# Shaping a minibinder against a CBS domain-containing protein

The target, a CBS domain-containing protein from Candidatus Lokiarchaeota: MKYNHKYKFLKPKIIYVTYMNISDCSCGDLSKITAQDIMSKDVAVVSPMEKLSTAEIMMIKKNIGGLPVVAPKTQKLIGIITQRDIQLSKTLIGTEIFHVDDIYSKNPVKGTLNEKLPEIIKKMHNNNIERVPIVDDMDNVVGIVVTKDLIRSLALFFENNFKEV

The starting minibinder: DDDADRDSRIFFVIRVLALAIEALAEPADDERLRTLSRLLKGIAASPDPGRITPDEARRMLADISGETIREVRELFRELA

Co-folded model of the target and the binder:
Amino acid sequence: MKYNHKYKFLKPKIIYVTYMNISDCSCGDLSKITAQDIMSKDVAVVSPMEKLSTAEIMMIKKNIGGLPVVAPKTQKLIGIITQRDIQLSKTLIGTEIFHVDDIYSKNPVKGTLNEKLPEIIKKMHNNNIERVPIVDDMDNVVGIVVTKDLIRSLALFFENNFKEV
Amino acid sequence: DDDADRDSRIFFVIRVLALAIEALAEPADDERLRTLSRLLKGIAASPDPGRITPDEARRMLADISGETIREVRELFRELA
């Protein structure tokens, strides 16, 4: 209880993704940067019992392409749902009646806090995915790494550390 | 967006990320680092950096010199 209360996951109606700036990392070698150093820490998550329409609105309002799905009682990572998943479901069935557990992807590719940045990018490449939820030793979602955030951070890092002709 | 077009956009962005990490993990010449910096800056300036279109990618690569283009193409092949 005391340990788990810091995990007060935002309700689906409040989505916040904190952009982590790689240039704030004290590492001189980007290959040593861990998921903990670069992940977005205020990760919006969703329950399987949530309506698809609410999850879609959260993604649109916050300009994010996917949400980790967590177990209601334990808050452990059980899946991921993306805007693409919701779009595909719309052509078959309406979204107001259906819930996240009807369509989310189980067995999500995930990363750990100590995982190095190259390993995370390799996971993204090998699985053709744009986002990797980051979990602690108890499978609680503690962050997320997203390709578009990495692009922005690396662009700033290169601009600050290498001359452009 | 159809699935094939989306996959091409994700593939390009992820390959640029992988090239950038590899370039920093091992010694790379200044030309390669400057080329990667231009690519990253161009992608970051896109309205949707996670979904660069093939036309946008082509335009970004078109401004790069012939030697630089060859190196970038080789790096992309190594990651494929």

The site lies mainly on helices and adjoining loops in the target's C-terminal portion, where hydrophobic and charged residues sit close together. Every structure and binding outcome here came from prediction rather than measurement. Each trial altered the working design, the most favorable sequence found up to that point. At the outset, the binder could not be placed reliably on the target.

## The first two binder helices

Trial 1 made the substitution Ser37→Leu in the binder's second helix, and it likely lost to the starting design on binding. Leucine offered more hydrophobic surface than serine, but neither version settled into a dependable pose, so contacts could not explain the loss.

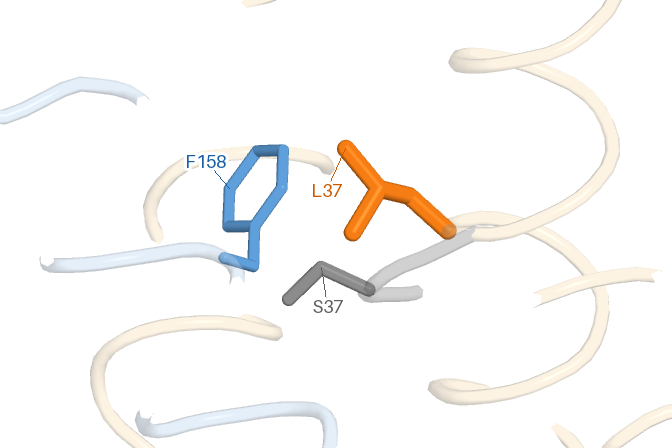
Ser37→Leu near target Phe158, with the old binder laid onto the new pose; the old side chain is gray, the new one orange and the target's residues blue. Dashes in these pictures mark polar contacts in a single prediction; only those that persist from model to model count as bonds in the text.

Trial 2 combined Leu33→Phe and Arg34→Glu in the same helix, and predicted binding deteriorated. The pair added an aromatic ring and reversed a charge. Placement remained uncertain, leaving no structural basis for blaming either, and the starting sequence stayed.

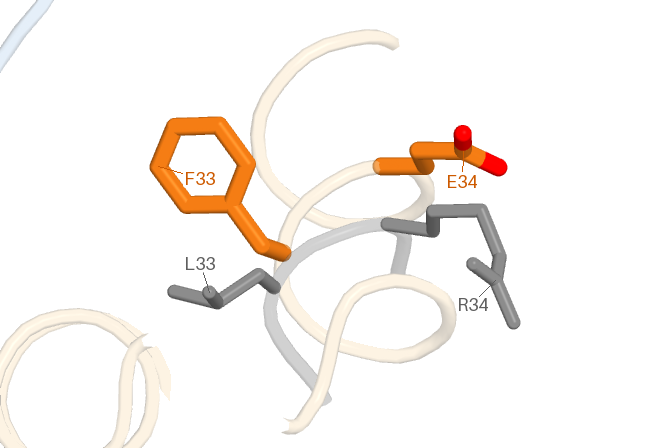
Leu33→Phe and Arg34→Glu, with the old binder laid onto the new pose and no target residue close enough to draw.

Trial 3 introduced Ala25→Lys in the first helix, which probably boosted affinity in the model. The binder now took a credible pose, although the lysine only grazed target Ser31, too faint a contact to account for the gain. This variant became the working design.

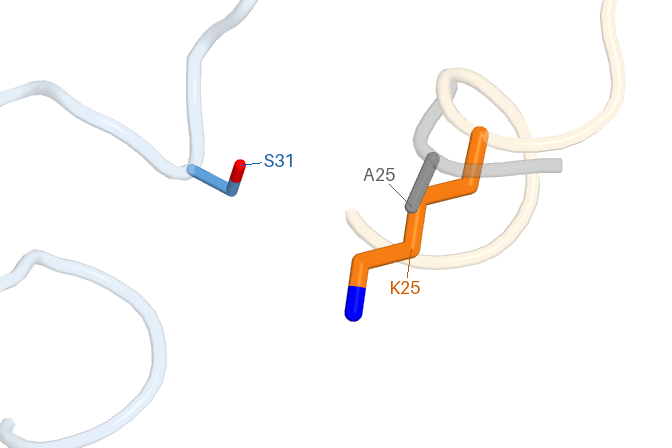
Ala25→Lys beside target Ser31.

## Beside the target's C-terminal tail

Trial 4 tested Asp30→Arg in the second helix, and predicted affinity went up. The aspartate had made no lasting contact, whereas the arginine hydrogen-bonded to the backbone of target Asn161 and lay against Phe162. Its longer reach and hydrogen-bond donors plausibly outweighed the loss of a salt bridge between binder Arg6 and target Glu130. Arg30 was kept.

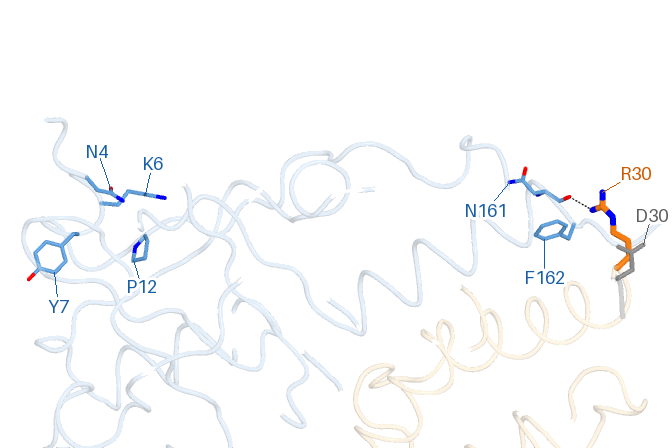
Asp30→Arg with target Asn161 and Phe162, and nearby Asn4, Lys6, Tyr7 and Pro12 of the target.

Trial 5 joined Val13→Ala in the first helix with Leu33→Met and Arg34→Gln in the second, and the computed strength of binding grew. Binder Val13 had packed against target Ile151; alanine only brushed that residue and Thr147. Methionine preserved the leucine's packing on target Phe158 and Phe162. Glutamine stayed against target Glu164, as arginine had, and added a hydrogen bond to the backbone of Lys163.

Elsewhere, binder Pro27 met target Phe162, while target Arg84 lost its salt bridge to binder Asp3 and acquired a like-charged neighbor in binder Arg51. A closer fit to the tail may have helped, but no substitution was tested alone. All three were carried forward.

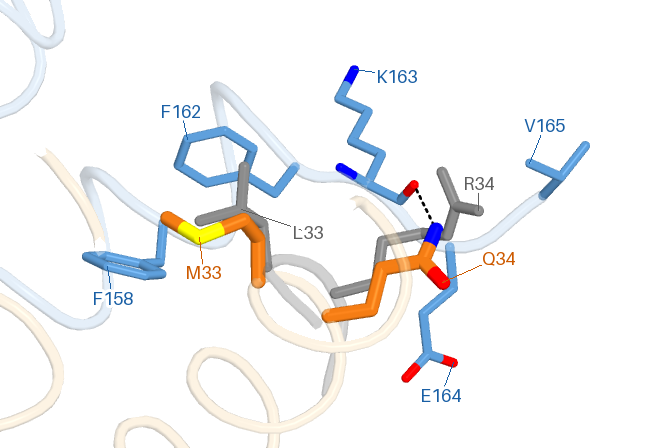
Arg34→Gln and Leu33→Met among target Phe158, Phe162, Lys163, Glu164 and Val165.

## The first helix and its neighbors

Trial 6 swapped in Arg6→Glu, Ala13→Val and Arg51→Gln, leaving a binder expected to be weaker. In the first helix, binder Arg6 had rested against the like-charged target Arg84, but glutamate merely moved the mismatch to target Glu130. In a binder loop, Arg51 had also crowded Arg84 while forming a salt bridge with Glu130, which neutral glutamine scarcely reached.

Valine regained its packing on target Ile151, yet binder Ile21 lost contact with target Leu154. Poorer charge pairing around Glu130 was a plausible cause of the decline, and the working design was unchanged.

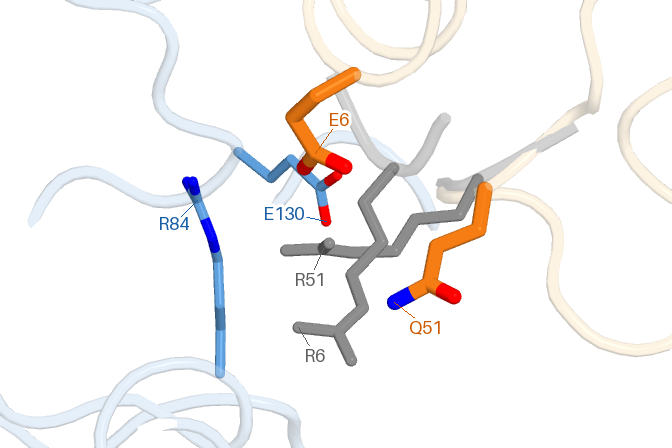
Arg6→Glu and Arg51→Gln near target Arg84 and Glu130.

Trial 7 brought together Ile10→Arg, Leu17→Ala and Leu36→Met, and it likely beat the working design on binding. Binder Ile10 had packed on target Asn128; arginine instead formed a salt bridge with Glu130, at the price of lying against the like-charged Arg84. Binder Leu17 had touched target Ile121, Leu150 and Ile151, of which alanine retained only Ile121. Position 36, in the second helix, stayed against target Phe158.

The pose shifted, and binder Arg15 gained hydrogen bonds to target Asn128 and the backbone of His125. Target Arg84 paired with binder Asp3 again and was no longer close to binder Arg51, although binder Ile21 left target Leu154. The smaller residue at 17 may have let the helix settle toward its polar partners. The three substitutions were adopted together.

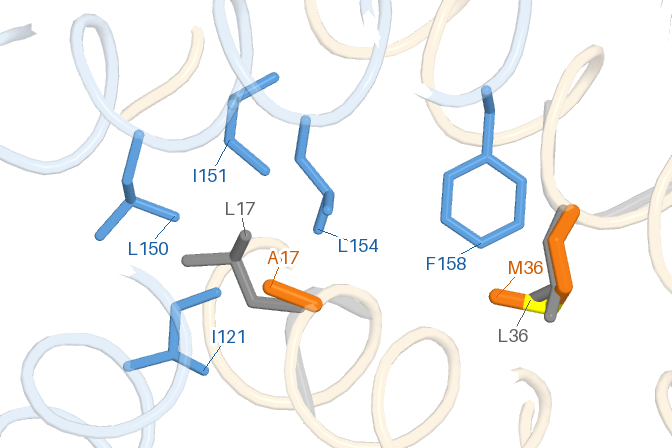
Leu17→Ala and Leu36→Met with target Ile121, Leu150, Ile151, Leu154 and Phe158, the old binder laid onto the new pose.

Trial 8 made the substitution Glu22→Asp, and modelled binding deteriorated sharply. The glutamate had only skimmed target Met20 and Asn21, and the shorter aspartate held no contact. The pose moved, costing binder Asp3 its salt bridge with target Arg84, binder Arg10 its packing on Glu130, and binder Arg15 its bond to the His125 backbone. Aspartate favors helices less than glutamate does, so it may have unsettled the first helix. Glu22 stayed.

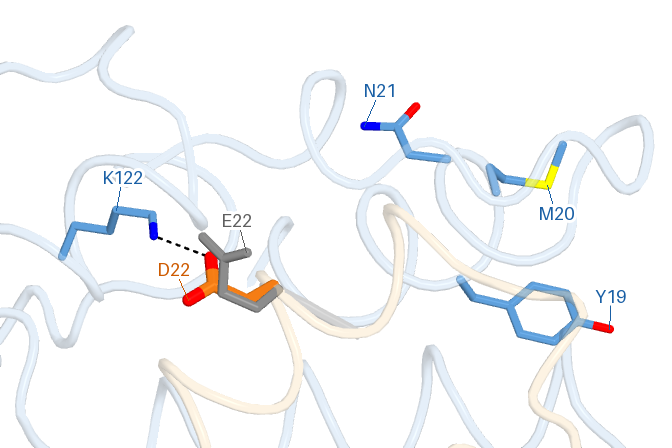
Glu22→Asp near target Tyr19, Met20, Asn21 and Lys122.

## The second helix along Phe158

Trial 9 paired Ser8→Ile with Met36→Leu, which probably raised affinity according to the model. Position 8, in the first helix, had no persistent target contact in either form, and the restored leucine packed on target Phe158 just as methionine had. Binder Lys41 gained a salt bridge with target Glu159, while binder Asp3 lost its bridge to Arg84. The substituted residues' own contacts did not explain the gain. Both were retained.

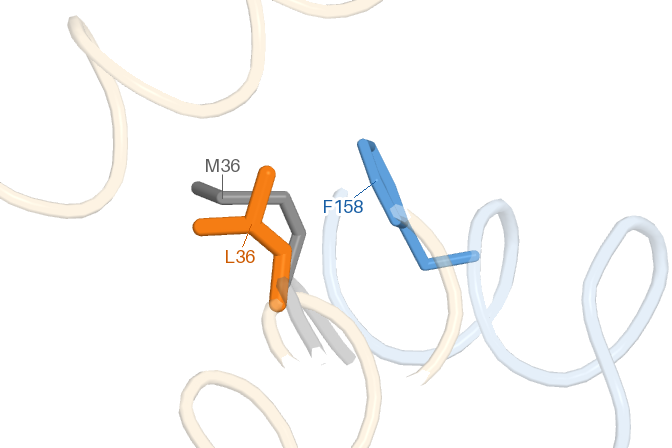
Met36→Leu against target Phe158.

Trial 10 combined Arg32→Leu, Lys41→Arg and Arg77→Gly, and predicted affinity fell steeply. Of the original residues, only Lys41 had engaged the target, through Glu159, and the variant had no reliable pose at all. Losing two charges and placing flexible glycine in the fourth helix may have disturbed the binder itself. The set was discarded.

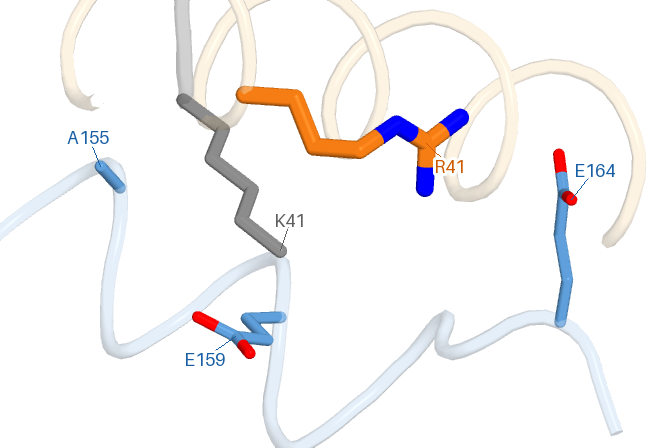
Lys41→Arg near target Ala155, Glu159 and Glu164, with the variant laid onto the earlier design's pose.

Trial 11 tested Lys41→Arg alone, and the predicted strength of binding was about the same. The salt bridge gave way to glancing contacts with target Ala155, Glu159 and Glu164, while binder Leu24 picked up target Cys27. The bridge therefore seemed dispensable, and the preceding loss probably involved position 32, position 77 or both. The working design kept lysine.

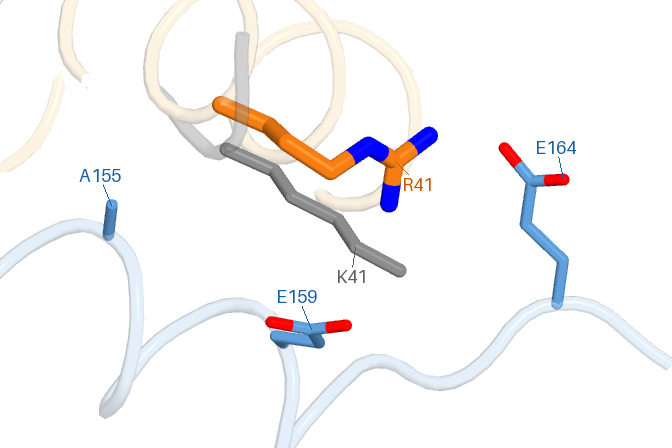
Lys41→Arg beside target Ala155, Glu159 and Glu164.

## Polar contacts around the hydrophobic surface

Trial 12 swapped in Arg10→Met, Arg30→Pro and Arg51→Val, giving a weaker predicted binder. Binder Arg10 and Arg51 had each formed a salt bridge with target Glu130; methionine hardly touched it, and valine made no stable contact. Proline, which lacks hydrogen-bond donors, gave up Arg30's bonds to the backbone of target Asn161 and Lys163 and its packing on Phe162. Binder Lys41 also parted from target Glu159. These losses could not be weighed separately, and the arginines stayed.

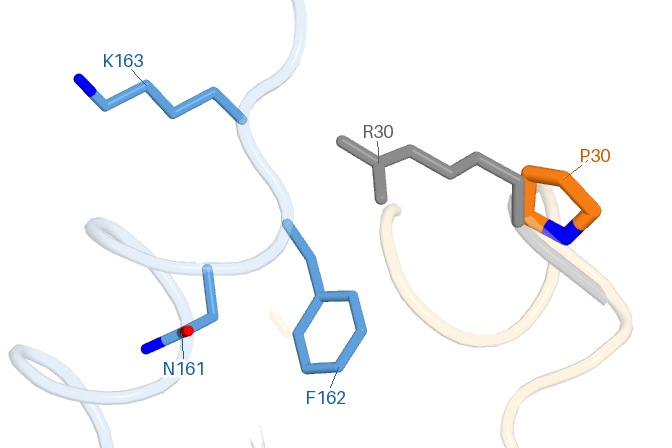
Arg30→Pro near target Asn161, Phe162 and Lys163.

Trial 13 made the substitution Arg15→Thr, which likely lost to the working design on binding by a wide margin. The arginine had packed along target His125 and hydrogen-bonded to its backbone, its side chain and Asn128. The short threonine kept none of this, and the binder adopted a different pose. Arg15 thus appeared to anchor the first helix, and it remained.

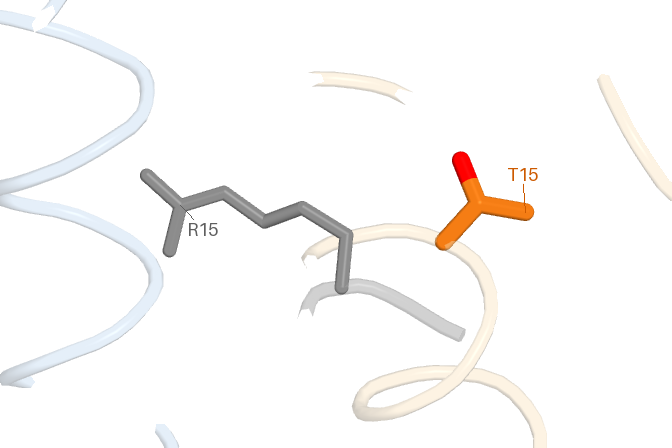
Arg15→Thr, with the old binder laid onto the new pose and no target residue near enough to draw.

Trial 14 combined Ser37→Leu, Lys41→Arg and Glu71→Asp, and modelled binding held roughly steady. Binder Ser37 had touched target Phe158, and leucine extended that contact to Glu159 and Lys163. Arginine preserved the salt bridge to Glu159, while position 71, in the fourth helix, made no regular contact either way. Hydrophobic bulk beside charged residues presumably offered little, and the set was not adopted.

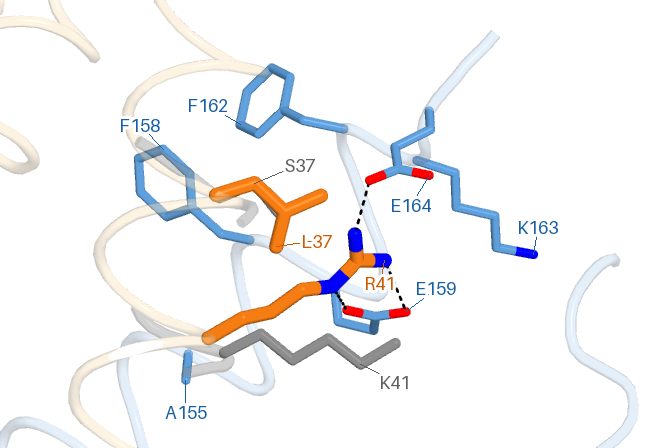
Ser37→Leu and Lys41→Arg among target Ala155, Phe158, Glu159, Phe162, Lys163 and Glu164.

Trial 15 tested Arg10→Thr, Ala17→Leu and Asp29→Pro, which probably lowered affinity greatly in the model. Threonine lost the arginine's packing and salt bridge with target Glu130. Leucine exchanged alanine's contact with target Ile121 for Leu150, Ile151 and Leu154. Position 29, in a loop, had no lasting contact before or after.

Binder Phe11 also left target Ile129, and binder Arg15 lost its bonds to Asn128 and the His125 backbone. Added bulk at 17 may have displaced the helix from these partners, although the accompanying substitutions left the cause uncertain. None was kept.

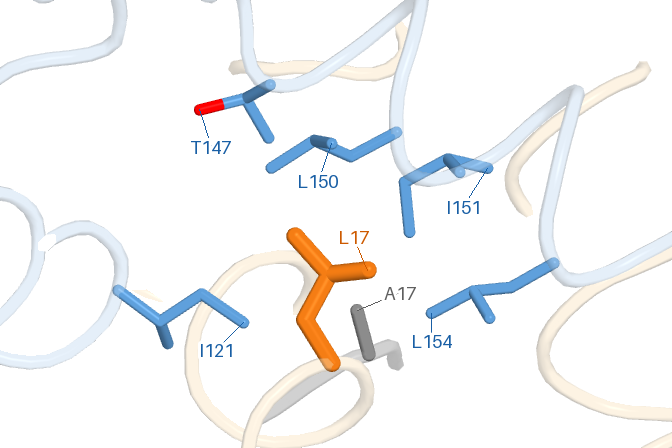
Ala17→Leu among target Ile121, Thr147, Leu150, Ile151 and Leu154.

## What the target favored

The best design overall came from trial 9, with a confidently modelled interface and far better predicted binding than the start. It carried Ser8→Ile, Ile10→Arg, Val13→Ala, Leu17→Ala, Ala25→Lys, Asp30→Arg, Leu33→Met and Arg34→Gln.

Its sequence: DDDADRDIRRFFAIRVAALAIEALKEPADRERMQTLSRLLKGIAASPDPGRITPDEARRMLADISGETIREVRELFRELA

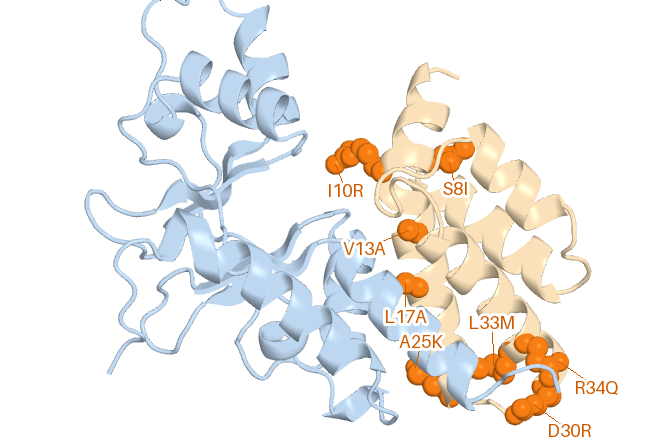
The whole final complex, with the target pale blue, the binder pale orange and the side chains that differ from the start as orange spheres.

The predictions favored a hydrophobic center. Binder Ile14 and Ile21 lay on the target helix bearing Ile121 and His125, while binder Leu24, Met33, Leu36 and Leu40 gathered around target Phe158. Alanine at binder positions 13 and 17 suited the final pose, though neither was tested alone.

Around that center, the predictions favored long polar side chains. The clearest case was binder Arg15, bonded to target His125 and Asn128, followed by binder Arg30 at the backbone of the target's tail. Binder Arg10 and Arg51 matched target Glu130, while binder Arg38 and Lys41 paired with target Glu164 and Glu159; position 41 accepted either basic residue.

The predictions argued against shortening binder Arg15 or Glu22, and more tentatively against removing positive charge near target Glu130, restoring bulk at binder position 17, or putting glycine into the binder's fourth helix.